Side-chain changes in a minibinder against an adenylate/guanylate cyclase domain-containing protein

The target is an adenylate/guanylate cyclase domain-containing protein from the Terrabacteria group.

Target sequence: MRSREELRSALHAESRPTGSRKALMFTDLAGSTSLVEAIGDAAWHDLSAWLDGEMRRCFHEHNGREVDHAGDGFFVVFDAAGDAIGCASTIQRRLSNHRRLHGYAPQVRIGIHFGDVQGSDSAVRGAAVHRAARLCAAARADAILASREALEASGRSIIGLQKFTLKGIKEPVEAAEVTWEA

Starting binder: SPIFFLKLGDPTDLDPGRDARTWFIVSPDDSPETVERARRIASEFGAVESRTVQPSPDQWIYVYRR

Co-folded model of the target and the binder:
């Protein structure tokens, strides 16, 4: 007779929970409260609608799936960490190009983590989601802050790892800024 | 598009901006000449002056709306 532990071990590879490893990206606007106050709600609505369109084009181009959009930020899920980092880099480059060509673009900060999640692409859950959100909150304007896990899974060179003590997360998270400028 | 971005000083086709309802007219300065130029361009769109914003030391945005 199989023990409960032996049965769980036998089922582990075949009937695992609906969890999987995903790349998780959070974005938000740096200084959005001050910007809304400065330009007013109506202009803000038009600016944010334009930005949302630019962002969603990047998600589509990199196989990103929008999970949530609250306020000025996005939560996007990717199967591959390389696609998440590529998407984030494209966002920052396109905003930088828009500033150069047209004088202005909002500043976006981006956090990326790669880890185990549960649920469907429309209802992603797990500690990994919280890590990605906290990395975004820790990122400076115009930066991409990617965890060690995301960098390793993407095959990128890892330069400048730092430990971050993030609100609500017991263990420090190792992360580095991704260079996106040419 | 409901928003149009214009960098003052560059040759720019204004026709795409005529369908907007929000204009961001951007300049590195706030000289009286620059402010008046932004106002004149905005009046061609039928927009009224709304707000002036300085997001950084070298960046002025004249935000106009219809």
């Amino acid at each position: 007779m199989r023990s409960r532990e032996e049965l769980r071990s036998a089922l582990h590879a075949e009937s695992r929970p609906t969890g999987s490893r995903k790349a998780l990206m959070f974005t938000d606007l740096a200084g959005s409260t001050s910007l809304v106050e400065a330009i007013g709600d109506a202009a803000w609505h038009d600016l944010s609608a334009w930005l949302d369109g630019e962002m969603r084009r990047c998600f589509h181009e990199h196989n990103g799936r929008e999970v949530d959009h609250a306020g000025d930020g996005f939560f996007v899920v990717f199967d591959a960490a390389g696609d998440a980092i590529g998407c984030a880099s494209t966002i920052q480059r396109r905003l930088s190009n828009h500033r150069r060509l047209h004088g202005y673009a909002p500043q976006v900060r981006i956090g990326i983590h790669f880890g185990d999640v549960q649920g469907s692409d429309s209802a992603v859950r797990g500690a990994a989601v919280h890590r990605a959100a906290r990395l975004c909150a820790a990122a400076r304007a115009d930066a991409i802050l990617a965890s060690r896990e995301a960098l390793e899974a993407s095959g990128r060179s890892i330069i400048g790892l730092q430990k971050f003590t993030l609100k609500g997360i017991k263990e420090p998270v190792e992360a580095a800024e991704v260079t996106w400028e040419a | 598009s409901p928003i149009f971005f214009l960098k003052l000083g560059d040759p720019t086709d204004l026709d795409p901006g005529r369908d907007a309802r929000t204009w961001f007219i951007v300049s590195p300065d706030d000289s009286p000449e620059t402010v008046e130029r932004a106002r004149r361009i905005a009046s061609e769109f039928g927009a009224v002056e709304s707000r002036t914003v300085q997001p950084s030391p070298d960046q002025w945005i004249y935000v106009y709306r219809r």

Every structure and binding outcome here is computed, and none has been measured.

The first variant makes Pro2Ala and Lys7Arg in the binder and ranks about level with the starting design, which remains the incumbent. On the first strand, arginine does what lysine does: it hydrogen-bonds to the backbone of target Arg100 and lies against target His102 and Gly103. Both side chains are long and end in a donor, which probably explains the tolerance. Ala2 sits a little more snugly against target Asp46, to no evident benefit.

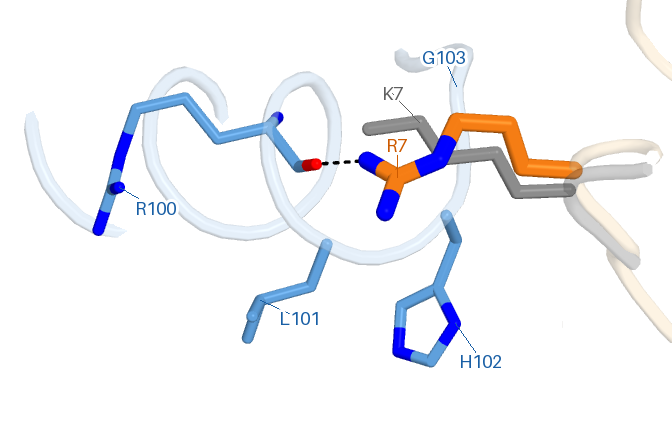
Lys7Arg beside target Arg100, His102 and Gly103, with the old side chain gray, the new one orange and target residues blue. In every panel, a dashed line is a polar contact in that particular model; the text counts only contacts that most of the models share.

Arg21Gln, Val26Thr and Gln59Leu together bring a large predicted loss, and the complex cannot be modelled reliably. In the incumbent, the loop residue Arg21 forms a salt bridge with target Asp46, while Val26 rests on target Gly103 and Gln59 hydrogen-bonds to that glycine's backbone. Neutral glutamine cannot supply the salt bridge, but the three effects cannot be separated.

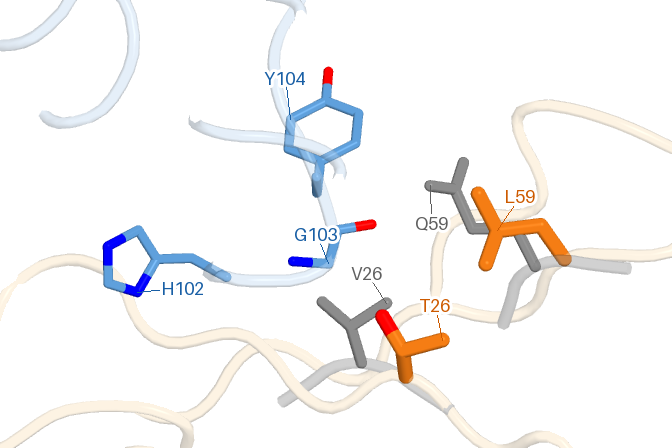
Val26Thr and Gln59Leu overlaid on the incumbent's pose, near target His102, Gly103 and Tyr104.

With Lys7Pro and Arg65Val, the binder ranks worse. Proline has no donor for the backbone of target Arg100, and it touches only target His102. On the fourth strand, valine keeps contact with target Ala43 but gives up Arg65's reach to target Ala42 and its salt bridge to target Asp46. Either lost polar link could matter.

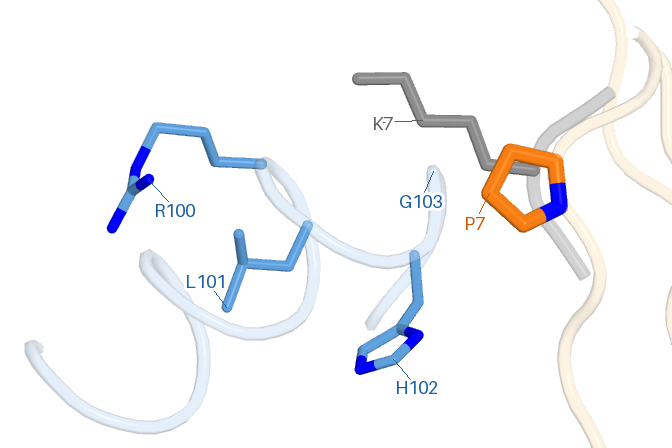
Lys7Pro with target Arg100, Leu101, His102 and Gly103.

The combination of Lys7Tyr, Arg51Val and Arg65Leu is computed to be unfavorable. Tyrosine still covers target His102 and Gly103 but lacks the hydrogen bond, and leucine cannot pair with target Asp46. On the third strand, Arg51 bonds to the backbone of target Glu37 and leans on target Ile39, whereas the short valine only grazes target Ala38 and Ile39. Binder Phe5 also slips off target Tyr104.

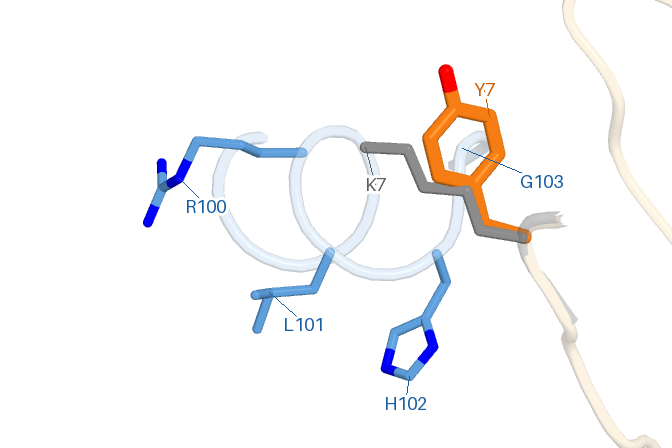
Lys7Tyr alongside target Arg100, His102 and Gly103.

Ser27Ala with Val53His gives a predicted gain and becomes the incumbent. Valine at this third-strand position meets only target Ala38, while the larger histidine ring also spans target Leu35 and Ile39. Binder Val63 now settles on target Ile39, and binder Pro2 against target Asp46. Position 27 has no lasting target contact either way, so better coverage of the nonpolar patch is the likelier explanation, though it is not isolated.

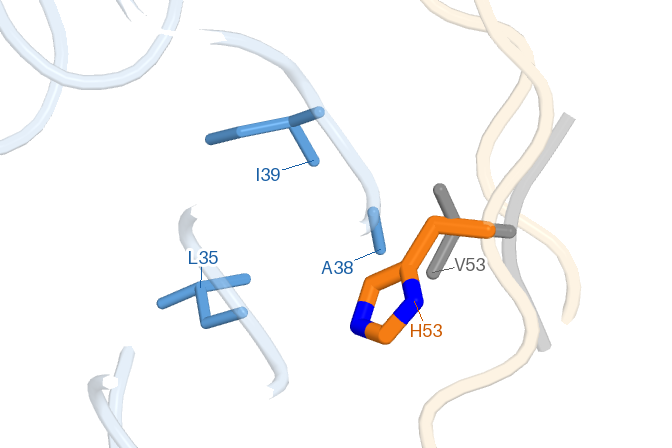
Val53His with target Leu35, Ala38 and Ile39.

Pro2Ala, Ile3Arg and Phe24Met are predicted to diminish binding sharply, leaving no trustworthy placement. Pro2Ala was tolerated earlier, which points to the other two. Ile3 lies against target Asp46, Leu47 and Trp50, and Phe24, on the second strand, sits among target Ile39, Leu47 and Tyr104. A charge and a flexible chain probably fit this largely hydrophobic surface less well.

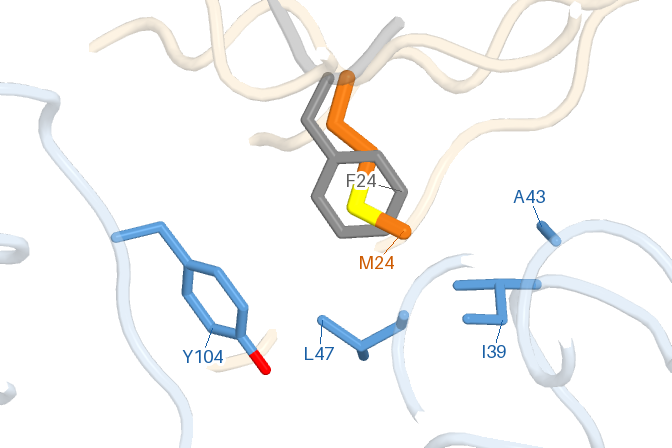
Phe24Met among target Ile39, Ala43, Leu47 and Tyr104.

A variant carrying Leu6His, Lys7Gln and Arg65Phe ranks far worse. Position 6 only brushes target His102 in either form. Gln7 keeps its place on target His102 and Gly103 but misses the backbone of target Arg100, and Phe65 trades the salt bridge for glancing contact with target Ile39 and Ala43. Binder Arg51 loses its bond to target Glu37 as well.

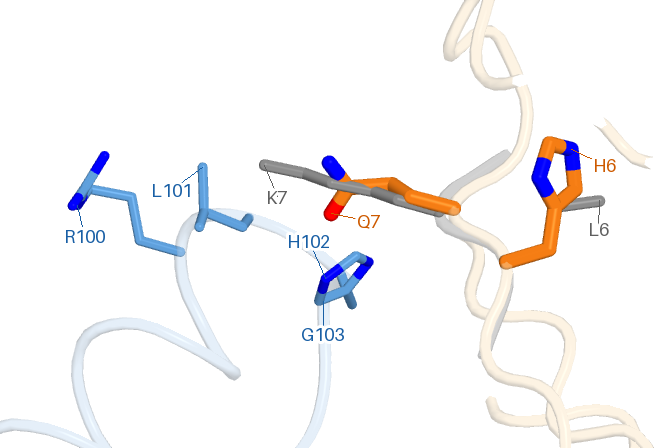
Lys7Gln and Leu6His near target Arg100, His102 and Gly103.

Leu6Ile, Asp10Ala, Val26Ala and Gln59Leu are computed to be favorable as a set, and all are carried forward. The contacts do not explain why. Ile6 remains marginal, Ala10 has no stable target partner, and Ala26 rests on target Gly103 as valine did. Leu59 gives up the hydrogen bond to that glycine and only skims it and target Tyr104, while binder Phe5 eases off the tyrosine. The Gln59 bond is evidently dispensable here, which shifts suspicion for the earlier loss toward Arg21Gln or Val26Thr.

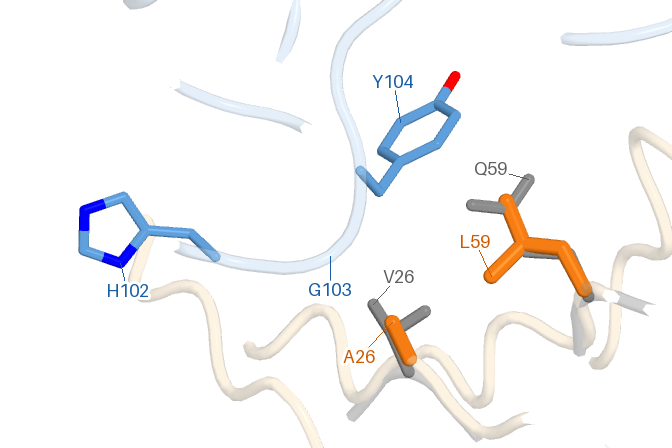
Val26Ala and Gln59Leu beside target His102, Gly103 and Tyr104.

For Ile6Phe, Lys7Leu and Arg65Gln, the result is a large predicted loss. Neither Phe6 nor Gln65 holds a target contact, so the salt bridge from position 65 is gone. Leu7 lies on target His102 and Gly103 but offers no side-chain donor to target Arg100. Packing at position 7 again seems insufficient, although the simultaneous removal of Arg65 clouds that reading.

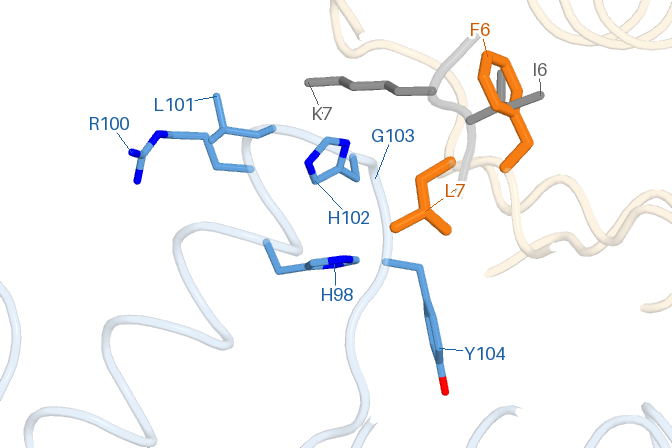
Lys7Leu and Ile6Phe with target His98, Arg100, His102 and Tyr104.

Asp15Glu, Asp30Asn and Ser50Glu are predicted to boost binding, making this the new incumbent. None of these positions, two in loops and one on the third strand, touches the target consistently before or after. Binder Arg51 even loses its bond to target Glu37, and binder His53 its contact with target Ile39. An effect on the binder's own fold is possible, but the interface offers no explanation.

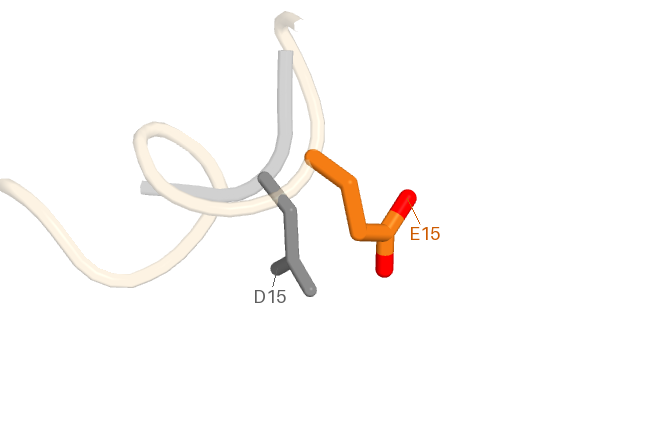
Asp15Glu, with no target residue near enough to be drawn.

His53Tyr plus Leu59Val leaves the ranking essentially unchanged, so the incumbent stays. Tyrosine keeps histidine's contacts with target Leu35 and Ala38 and extends to target Ile39 and Tyr104, while Val59 just grazes target Gly103. Either ring appears to suit position 53, and the wider footprint brings no net advantage in this pairing.

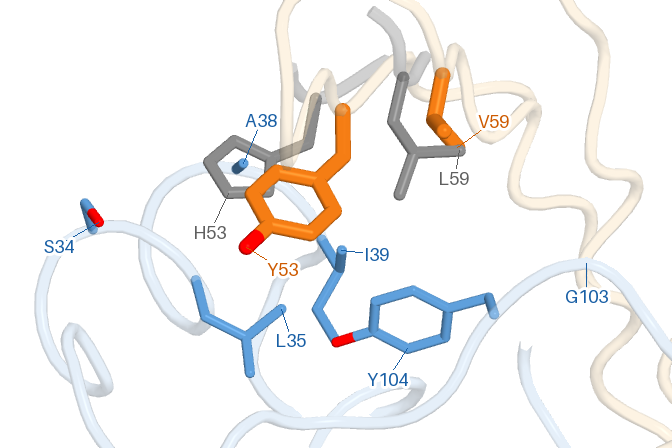
His53Tyr and Leu59Val with target Leu35, Ala38, Ile39, Gly103 and Tyr104.

Introducing Arg21Asn, Phe24Tyr and Arg65Gln is computed to be strongly unfavorable, with no dependable model of the complex. Both arginines that pair with target Asp46 become neutral amides. Tyrosine also adds a hydroxyl where Phe24 meets target Ile39, Leu47 and Tyr104. Lost charge pairing, a buried polar group or both could be responsible.

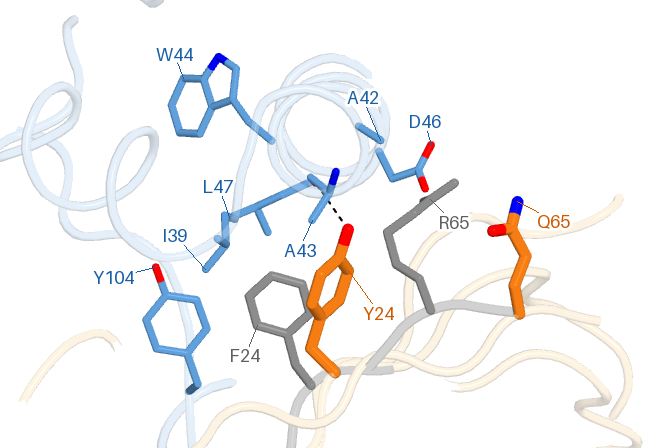
Phe24Tyr and Arg65Gln near target Ile39, Ala43, Asp46, Leu47 and Tyr104.

Phe24His, Ile61Val and Arg65Gln rank far worse, and the binder's position becomes uncertain. Histidine is smaller and more polar than phenylalanine, and valine shortens the fourth-strand side chain that meets target Tyr104. Both could loosen the hydrophobic packing, but Arg65Gln also appears in earlier large losses and may account for much of this one.

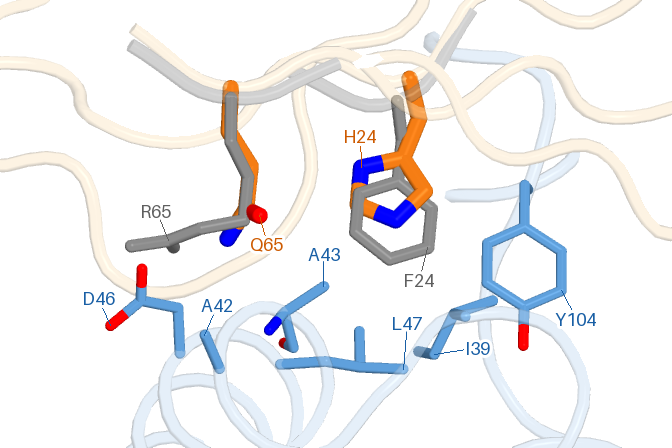
Phe24His and Arg65Gln superimposed on the incumbent's pose, with target Ile39, Asp46, Leu47 and Tyr104.

A steep predicted loss follows Pro2Val, Phe5Ile and Arg65Lys, and no convincing complex emerges. Pro2 is peripheral, but the incumbent's Phe5 nestles among target Leu47, Trp50, His98 and Tyr104. Branched isoleucine probably cannot match a flat ring in such aromatic surroundings. Lysine preserves the charge at position 65, though not arginine's forked geometry, and its separate effect is unknown.

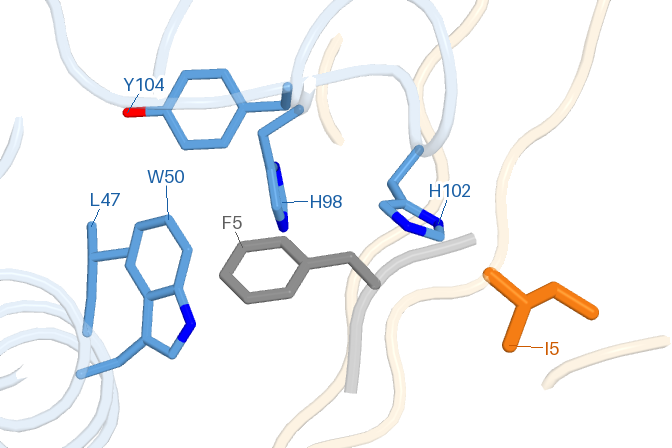
Phe5Ile placed on the incumbent's pose, among target Leu47, Trp50, His98 and Tyr104.

Ile3Val, Phe5Trp, Phe24Arg and Val63Phe are together predicted to diminish binding greatly, without a reliable docked structure. All four positions help cover the hydrophobic stretch formed by target Ile39, Leu47, Trp50 and Tyr104. Valine may leave a gap, tryptophan and phenylalanine may crowd their sites, and arginine would bring charge into the middle.

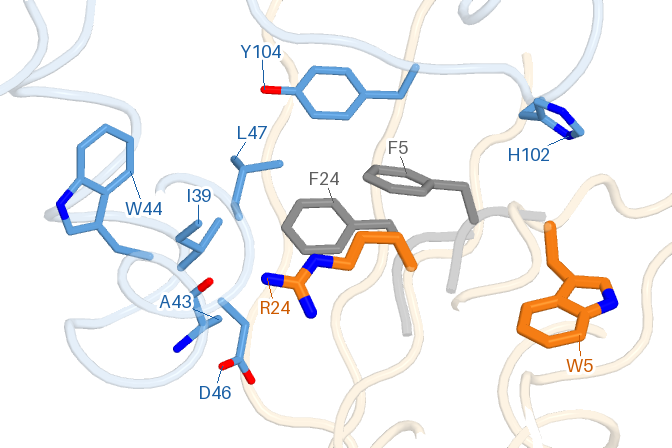
Phe24Arg and Phe5Trp overlaid on the incumbent's pose, near target Ile39, Leu47, His102 and Tyr104.

The set Phe5Leu, Lys7Asn, Ala26Leu and Val63Ala ranks far worse, again with the binding mode unresolved. Leu5 lacks the aromatic ring, and Asn7 is probably too short to reach the backbone of target Arg100. Leu26 adds bulk where alanine meets target Gly103, and Ala63 trims the group touching target Ile39. No single change can be blamed.

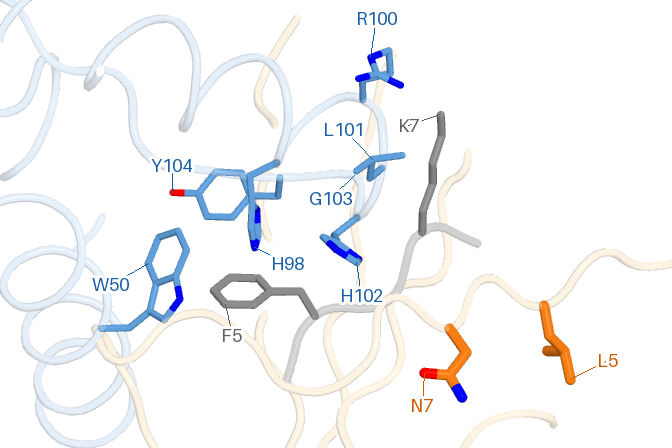
Phe5Leu and Lys7Asn set on the incumbent's pose, with target Trp50, His98, Arg100, His102 and Tyr104.

Arg51Tyr, Leu59Arg and Ile61Lys produce a large predicted loss. Tyr51 keeps the contact with target Ile39, while Arg59 has no settled partner. Lys61 still lies against target Tyr104, but binder Pro55 comes away from that ring, and binder Phe5 picks up target His102. The modest contact shifts explain little, though added positive charge may be unwelcome beside the tyrosine.

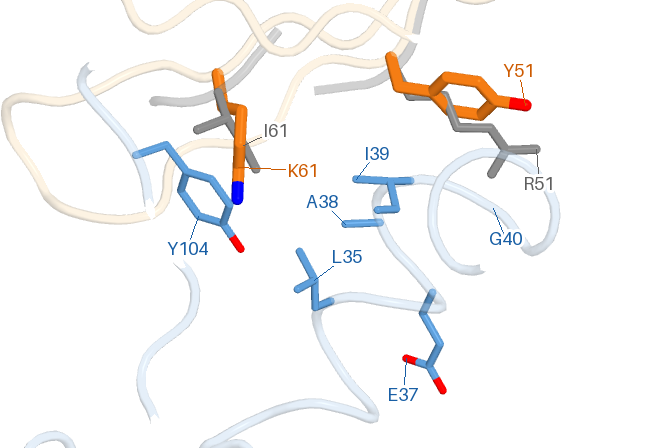
Arg51Tyr and Ile61Lys near target Leu35, Glu37, Ile39 and Tyr104.

Phe5Ile, Lys7Arg, Phe24Leu and Ile61Lys are computed to be highly unfavorable, and the complex cannot be placed with confidence. Lys7Arg was tolerated before. The other three all alter side chains touching target Tyr104, removing both phenylalanine rings and adding a charge, so disrupted packing around that tyrosine is a plausible cause.

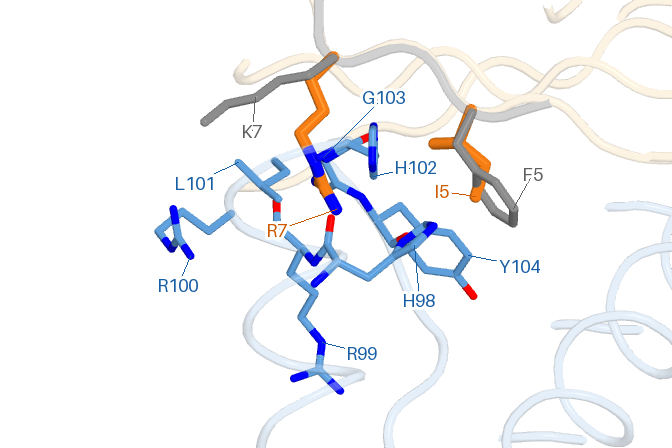
Phe5Ile and Lys7Arg superimposed on the incumbent's pose, beside target His98, Arg100, His102 and Tyr104.

The best design overall is the incumbent established by Asp15Glu, Asp30Asn and Ser50Glu, which also carries Leu6Ile, Asp10Ala, Val26Ala, Ser27Ala, Val53His and Gln59Leu. It ranks far better than the start and has a confidently predicted interface.

Final binder: SPIFFIKLGAPTDLEPGRDARTWFIAAPDNSPETVERARRIASEFGAVEERTHQPSPDLWIYVYRR

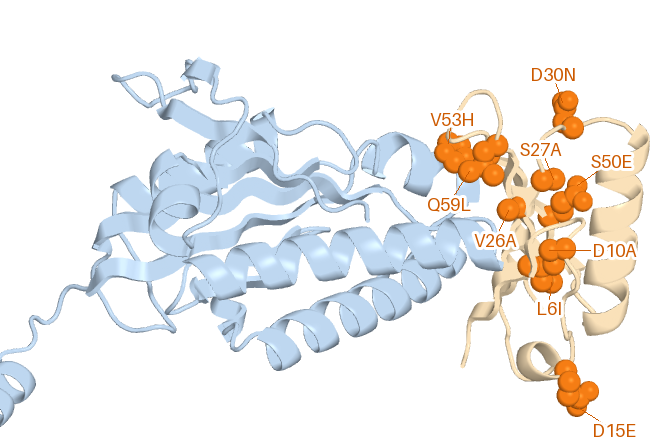
The whole final complex, with the target pale blue, the binder pale orange and side chains that differ from the start as orange spheres.

The predictions favor a binder whose strands present a close-fitting hydrophobic face. Binder Ile3, Phe5, Phe24, Ile61 and Val63, helped by Pro55, cover target Ile39, Leu47, Trp50, His98 and Tyr104. Phenylalanine is the best-supported choice at positions 5 and 24, with branched nonpolar residues around it. At the edges, a histidine or tyrosine ring at binder position 53 suits target Leu35 and Ala38, and a small alanine at 26 fits against target Gly103.

They also favor keeping the polar anchors. Binder Arg21 and Arg65 form salt bridges to target Asp46, binder Thr22 hydrogen-bonds to it, and lysine or arginine at binder position 7 reaches the backbone of target Arg100. The hydrogen bonds from binder positions 51 and 59 appear optional.

The changes to avoid, according to the predictions, are replacing either arginine at target Asp46, removing the long donor at position 7, swapping either central phenylalanine and putting charge into the hydrophobic face. Because these were always made alongside other changes, the overall pattern is firmer than the verdict on any one residue.